# Antibody Fv variants against a putative Heliobacteriaceae molybdopterin converting factor

Target sequence: MSDHQRDNVAPESITVFVKLFATFRVNRFSTGHMAVPLGATVREVLSALAIPEQEVAICMVNGHSKEIDHILSDGDTLSLFPPVGGG

Starting Fv: VH: QVQLVQSGAEVKKPGSSVKVSCKASGGSLRRLIFSWVRQAPGQGLEYLGWILFGYALIKYNEKFKGRVTITADKSTSTAYMELSSLRSEDTAVYYCARMDIPPSRYYDYDIYWGQGTMVTVSS VL: DVVMTQSPLSLPVTLGQPASISCRSSQSLLRPGGITNLYWFQQRPGQSPRRLIYKVSNRDSGVPDRFSGSGSGTDFTLKISRVEAEDVGVYYCMQIYDFRLTFGQGTKLEIK

Backbone model:
Amino acid sequence: MSDHQRDNVAPESITVFVKLFATFRVNRFSTGHMAVPLGATVREVLSALAIPEQEVAICMVNGHSKEIDHILSDGDTLSLFPPVGGG
Amino acid sequence: QVQLVQSGAEVKKPGSSVKVSCKASGGSLRRLIFSWVRQAPGQGLEYLGWILFGYALIKYNEKFKGRVTITADKSTSTAYMELSSLRSEDTAVYYCARMDIPPSRYYDYDIYWGQGTMVTVSS
Amino acid sequence: DVVMTQSPLSLPVTLGQPASISCRSSQSLLRPGGITNLYWFQQRPGQSPRRLIYKVSNRDSGVPDRFSGSGSGTDFTLKISRVEAEDVGVYYCMQIYDFRLTFGQGTKLEIK
Repeated sequence: MSDHQRDNVAPESITVFVKLFATFRVNRFSTGHMAVPLGATVREVLSALAIPEQEVAICMVNGHSKEIDHILSDGDTLSLFPPVGGG
Repeated sequence: QVQLVQSGAEVKKPGSSVKVSCKASGGSLRRLIFSWVRQAPGQGLEYLGWILFGYALIKYNEKFKGRVTITADKSTSTAYMELSSLRSEDTAVYYCARMDIPPSRYYDYDIYWGQGTMVTVSS
Repeated sequence: DVVMTQSPLSLPVTLGQPASISCRSSQSLLRPGGITNLYWFQQRPGQSPRRLIYKVSNRDSGVPDRFSGSGSGTDFTLKISRVEAEDVGVYYCMQIYDFRLTFGQGTKLEIK
């Protein structure tokens, strides 16, 4: 068994169900499952989808409000909302 | 420079399946979408599905859901499209297209096309 | 789903004359921020599609200035001011929604 490259030293992944709301779904998607590295945060998902962190008004994991640095677990549902009404 | 190289032409019998590969090289391999499109002889372009490379997020055109399977291999930078239960109507050139997602919320997609793979379904 | 409808489907043109191709979408393509992801592609015989125009009216690198795009909302036009022999091929409008590519039927441009 050979080692992966240095950036894959612990290559386990988890599956997260991502829901995008309002303007976040424009030119993207509404829902989908994503495979992300073990230990990934909400920030990793935002980066993968080119969503600027400052545009996130509400981040919910399994129905509970969380911060951008929240570490995701396998089977989590992540819901992302932009600001309402003006932005 | 960005390159997409597809697997070679195939001749298949009705009821069988085909798996077309698309190997990407060049450019950034971050935040990219592989899309599959086909073109029957004398016809227009028809979308099959896409995958967010590296994250296994996959969406299909509902017309083909159940017959098309899209996968990717991150270690070889290769996307795959498999079409099952082939019919003569599936005879087409199959293209992969790569869309690089910029970090801007108002996307301007760079779109690169593979050379195409002719799949002929005949009895 | 968004339906893209091109007209004409066949366009015979005399060398040096203008050509115009229409594309209509079943719903507005205007997105937040004023963005309209409407593209025009050229496919020469036996070749992969080549992007000509992005975001309605922007010419891609290396595309001659005789090609121009215009339109808004649901109605878009590709114009070639002076058709040359190298312009023979099929022209497609395309839009992107949910990373899904939706194409018009194509317009076959021929020299008559």

The site spans a target loop (V26 to S30), the following strand (T31 to V36) and a helix end around A48. In the starting design, CDR-H3 and the light chain face the loop, CDR-H2 lies along the strand, and CDR-H1 meets the helix. Numbering is sequential along each chain. Every structure and binding outcome here comes from prediction, not measurement.

## CDR-H3 and CDR-L1 at the edges of the site

Next to the starting design, the heavy-chain P103N variant is predicted to bind better. Proline and asparagine both only graze target A50, but heavy-chain I101 gains packing on target L49, while heavy-chain Y107 lets go of target R28. Removing the rigid proline may let CDR-H3 settle differently. This design becomes the running best.

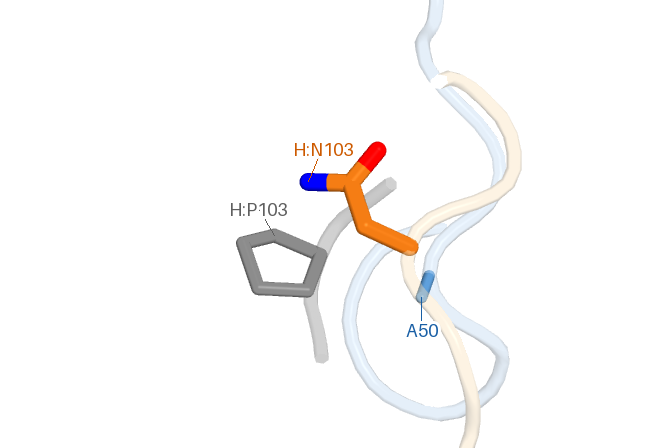
Heavy-chain P103N near target A50, with the old side chain gray, the new one orange and the target's residues blue. The close-ups each come from a single predicted structure, whose polar contacts are dashed; the text follows the consensus of the predictions, so the two can differ.

Modeling suggests that, upon light-chain R31Y, the binder gains affinity. Arginine's hydrogen bond to target N27 gives way to tyrosine packing against target V26, and light-chain D98 gains a hydrogen bond to the target S30 backbone. An aromatic ring plausibly suits the nonpolar valine. The substitution is kept.

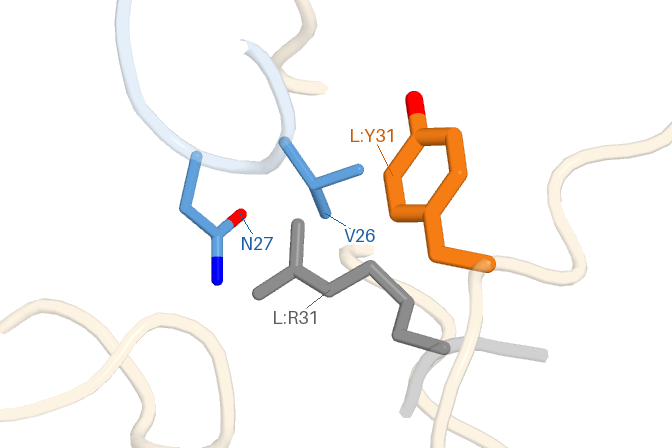
Light-chain R31Y with target V26 and N27.

## Around target N27 and the helix end

Taken together, heavy-chain R31L and Y109T appear to strongly disfavor binding in the model. The arginine lies against target A48 and A50, and the tyrosine rests on target N27 and hydrogen-bonds to its backbone. Neither shorter replacement keeps a stable contact. Hydrogen bonds from heavy-chain R30 to target S47 and from light-chain D98 to target S30 also disappear. The loss cannot be assigned to either substitution, and both are dropped.

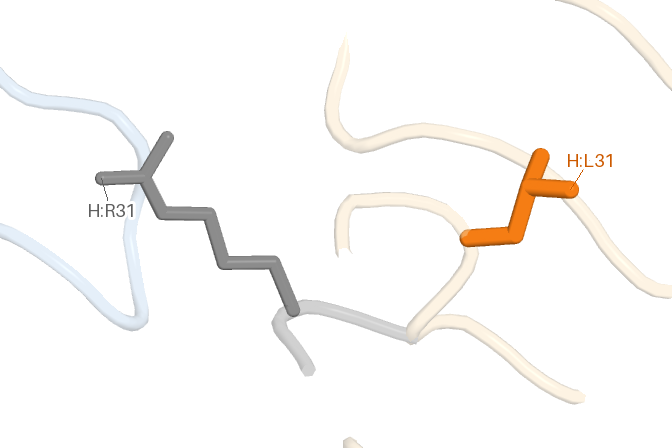
Heavy-chain R31L, with the old binder laid onto the new pose.

Compared with the running best, the heavy-chain Y107G variant is expected to bind about equally well. The tyrosine now only brushes target N27, whereas glycine hydrogen-bonds to it through the backbone. The ring seems dispensable, but the running best stays unchanged.

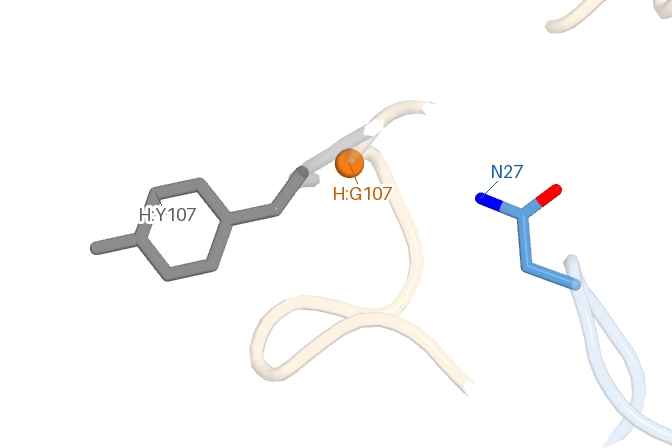
Heavy-chain Y107G beside target N27.

Upon light-chain N37I, the binder loses modeled affinity. Asparagine hydrogen-bonds to target N27, while isoleucine has no polar group to offer and hardly reaches it. This position probably needs a polar partner for the target, and the asparagine stays.

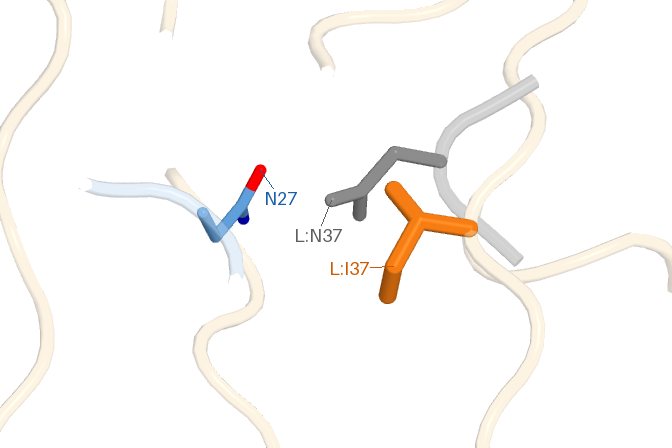
Light-chain N37I beside target N27.

## Along the strand and helix

As a pair, heavy-chain L57Q and light-chain D98S are predicted to weaken binding greatly. In the running best, the leucine covers target F29, G32, H33 and M34, while the aspartate touches target F29 and hydrogen-bonds to the S30 backbone. The variant cannot be placed reliably on the target, so its contacts are unknown. Polar glutamine may suit that largely nonpolar patch poorly, and serine may be too short, but the effects are not separated. Neither is kept.

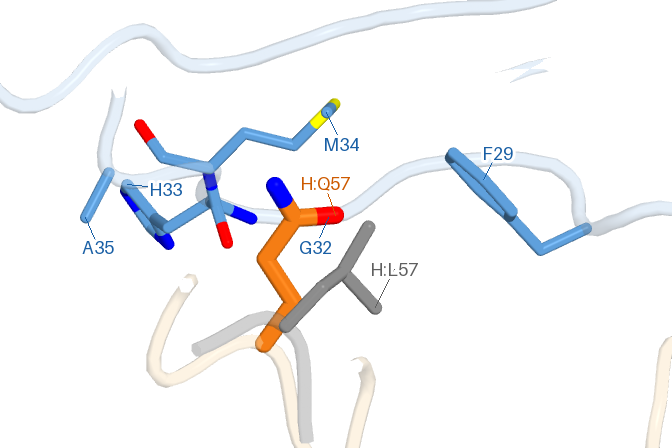
Heavy-chain L57Q laid onto the earlier design's pose, with target F29, G32, H33, M34 and A35.

Next to the running best, the design with heavy-chain R30H and I101V is predicted to bind worse. Histidine loses arginine's hydrogen bond to target S47, while valine still rests on target L49, as isoleucine does. The missing bond is the more visible change, though the smaller valine may contribute. The pair is set aside.

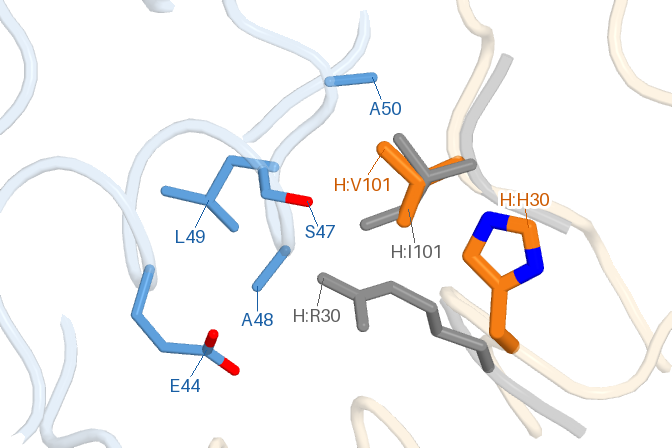
Heavy-chain I101V and R30H with target E44, S47, A48, L49 and A50.

## CDR-H3 between loop and helix

Modeling suggests that, with heavy-chain Y107G and Y109N, the binder gains affinity. Position 107 only skims target N27 before and after, and position 109 trades its packing and hydrogen bond there for a glancing touch. These contacts do not explain the gain. Since Y107G alone is about neutral, the comparison points to Y109N, at least alongside the glycine. Both are carried forward.

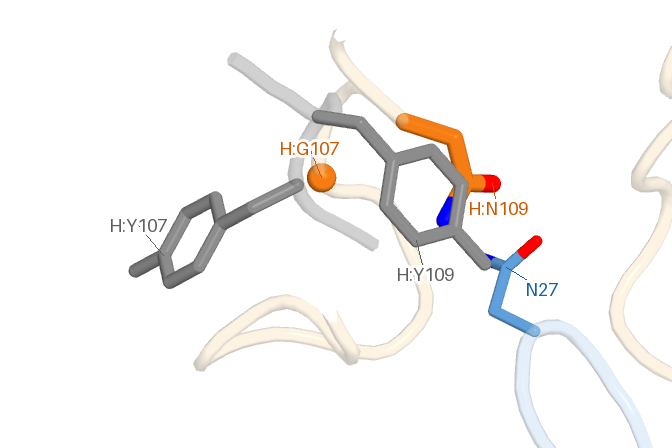
Heavy-chain Y109N and Y107G around target N27.

Taken on its own, heavy-chain I101L appears to disfavor binding in the model. Both isomers sit against target R28 and L49, so the contacts offer no clear reason. Isoleucine's branching near the backbone may fit this space better, and it is retained.

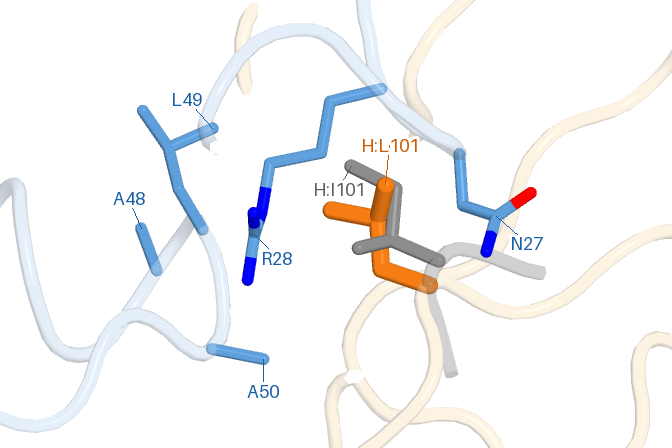
Heavy-chain I101L among target N27, R28, A48, L49 and A50.

## CDR-H1 and CDR-H2 on the helix and strand

Against the running best, the design with heavy-chain R30S and K59N is expected to bind worse. The arginine hydrogen-bonds to the side chain and backbone of target S47, and the lysine to the backbone of target T31. Both replacements lose these contacts, probably because they are polar but too short. New packing of heavy-chain N109 on target N27 does not compensate, and the pair is dropped.

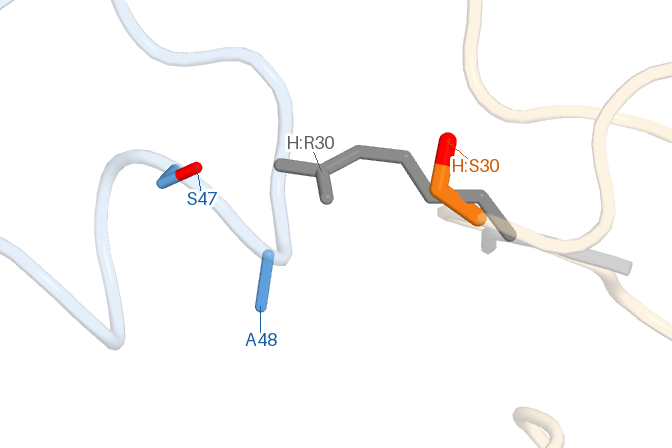
Heavy-chain R30S near target S47 and A48.

With heavy-chain R30Y, Y55F and I101T, modeled affinity falls sharply. Beforehand, R30 bonds to target S47, I101 lies on target R28 and L49, and Y55 covers target M34, V36 and A48 while pairing backbones with target A35. No dependable pose emerges for the variant. Phenylalanine could in principle preserve the ring's contacts, whereas threonine brings a hydroxyl to a packing position, but no single cause can be identified. None of the three is kept.

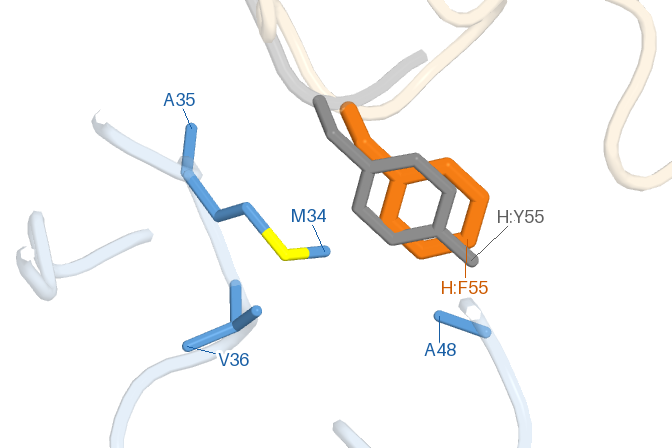
Heavy-chain Y55F with target M34, A35, V36 and A48.

## The target loop and C-terminus

Taken together, heavy-chain N103P and light-chain G33Y and F99L are predicted to favor binding. The restored proline swaps a faint touch on target A50 for a backbone hydrogen bond to target R28. Where glycine scarcely meets target T23, tyrosine packs against both T23 and the target's C-terminal G87. Leucine keeps phenylalanine's contact with target R28 but leaves target N27, which gains hydrogen bonds from heavy-chain S104 and N109.

The added ring and a closer CDR-H3 fit may both help. All three substitutions are carried forward, although the earlier gain from P103N cautions against crediting the proline itself.

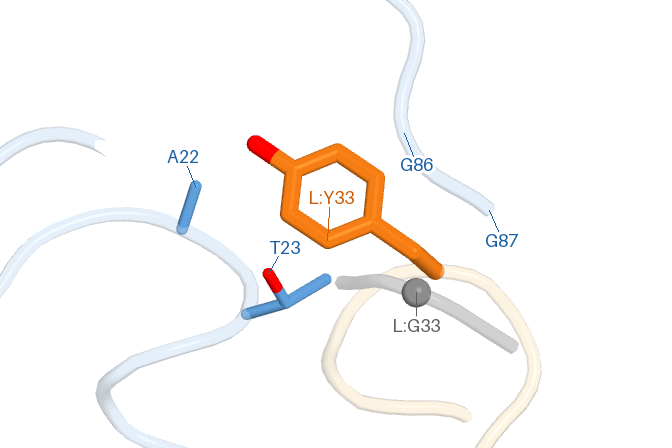
Light-chain G33Y with target A22, T23, G86 and G87, the old binder laid onto the new pose.

Next to the running best, the heavy-chain D100I variant is predicted to bind about equally well. Neither residue makes a lasting target contact, which may explain why such different chemistry is tolerated. The bond from heavy-chain P103 to target R28 disappears at no evident cost. The aspartate stays.

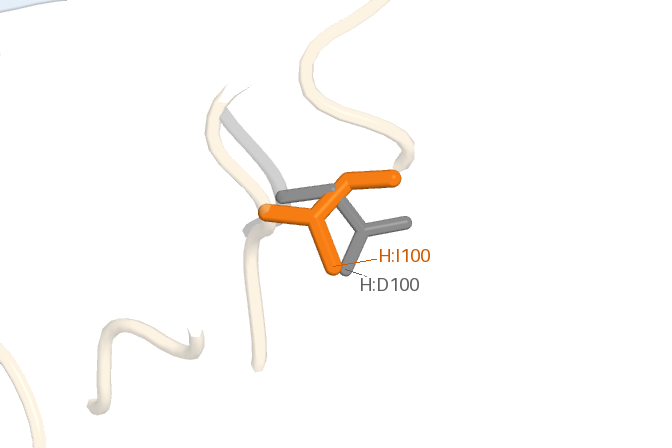
Heavy-chain D100I in close-up.

Modeling suggests that, upon light-chain L99N, the binder loses affinity. Asparagine keeps leucine's packing on target R28 and even adds hydrogen bonds to its backbone. However, heavy-chain P103 and S104 lose their bonds to target R28 and N27, respectively, and heavy-chain R105 comes off target V26. The new local bonds seem to come at the expense of the CDR-H3 fit, and leucine is retained.

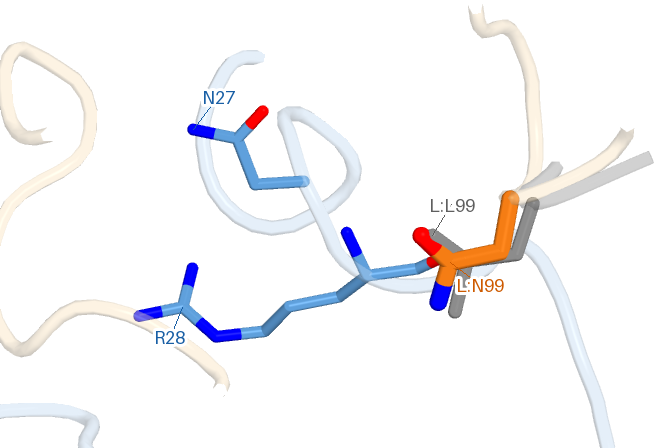
Light-chain L99N with target N27 and R28.

As a set, heavy-chain P103D and R105P with light-chain Y31D appear binding-neutral in the model. Heavy-chain position 103 loses its bond to target R28 and just grazes target A50. Proline at 105 keeps the backbone bond to target N27 but gives up arginine's packing on target T23, V26 and G87. Heavy-chain S104, G107 and N109 also lose their bonds to target N27.

Light-chain Y31 has no stable contact by now. Its replacement brushes target V26, on which light-chain Y33 gains packing. The contacts do not explain why so many losses are tolerated, and the set is not adopted.

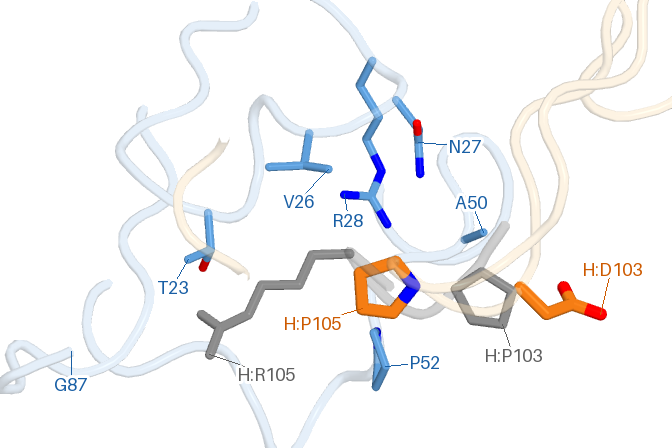
Heavy-chain R105P and P103D with target T23, V26, N27, R28, A50, P52 and G87.

## The whole interface

The best design overall carries heavy-chain Y107G and Y109N with light-chain R31Y, G33Y and F99L. It is predicted to bind far better than the start, with a confidently modeled interface.

Its sequence: VH: QVQLVQSGAEVKKPGSSVKVSCKASGGSLRRLIFSWVRQAPGQGLEYLGWILFGYALIKYNEKFKGRVTITADKSTSTAYMELSSLRSEDTAVYYCARMDIPPSRYGDNDIYWGQGTMVTVSS VL: DVVMTQSPLSLPVTLGQPASISCRSSQSLLYPYGITNLYWFQQRPGQSPRRLIYKVSNRDSGVPDRFSGSGSGTDFTLKISRVEAEDVGVYYCMQIYDLRLTFGQGTKLEIK

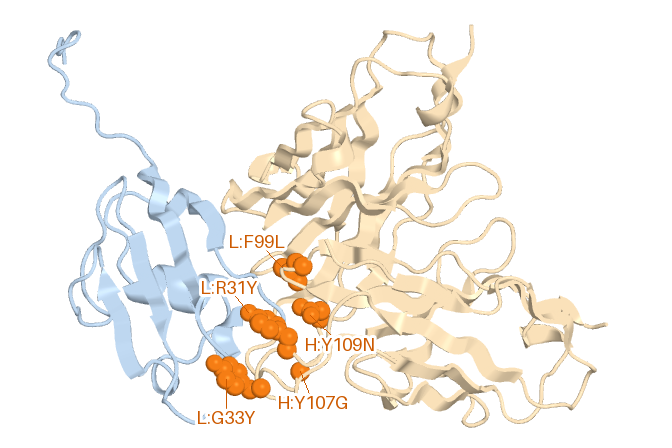
The whole final complex, with the target pale blue, the binder pale orange and side chains that differ from the start as orange spheres.

Over target F29 and the strand, the predictions favor designs that keep aromatic or aliphatic side chains at heavy-chain W50, Y55 and L57. They favor long, basic residues at heavy-chain R30 and R31 by the helix and K59 by the strand. This support comes from contacts and combined substitutions, whereas the preference for isoleucine over leucine at heavy-chain 101 is isolated.

Around target N27, the predictions favor polar partners: light-chain N37, and heavy-chain N109 alongside G107 and the CDR-H3 backbone. Nearby, the favored light chain places Y33 against target T23 and G87, and L99 against target R28. Changes to avoid are shortening the basic residues that reach the helix and strand, making light-chain 37 nonpolar, and putting polar residues at nonpolar packing positions, even when they add hydrogen bonds.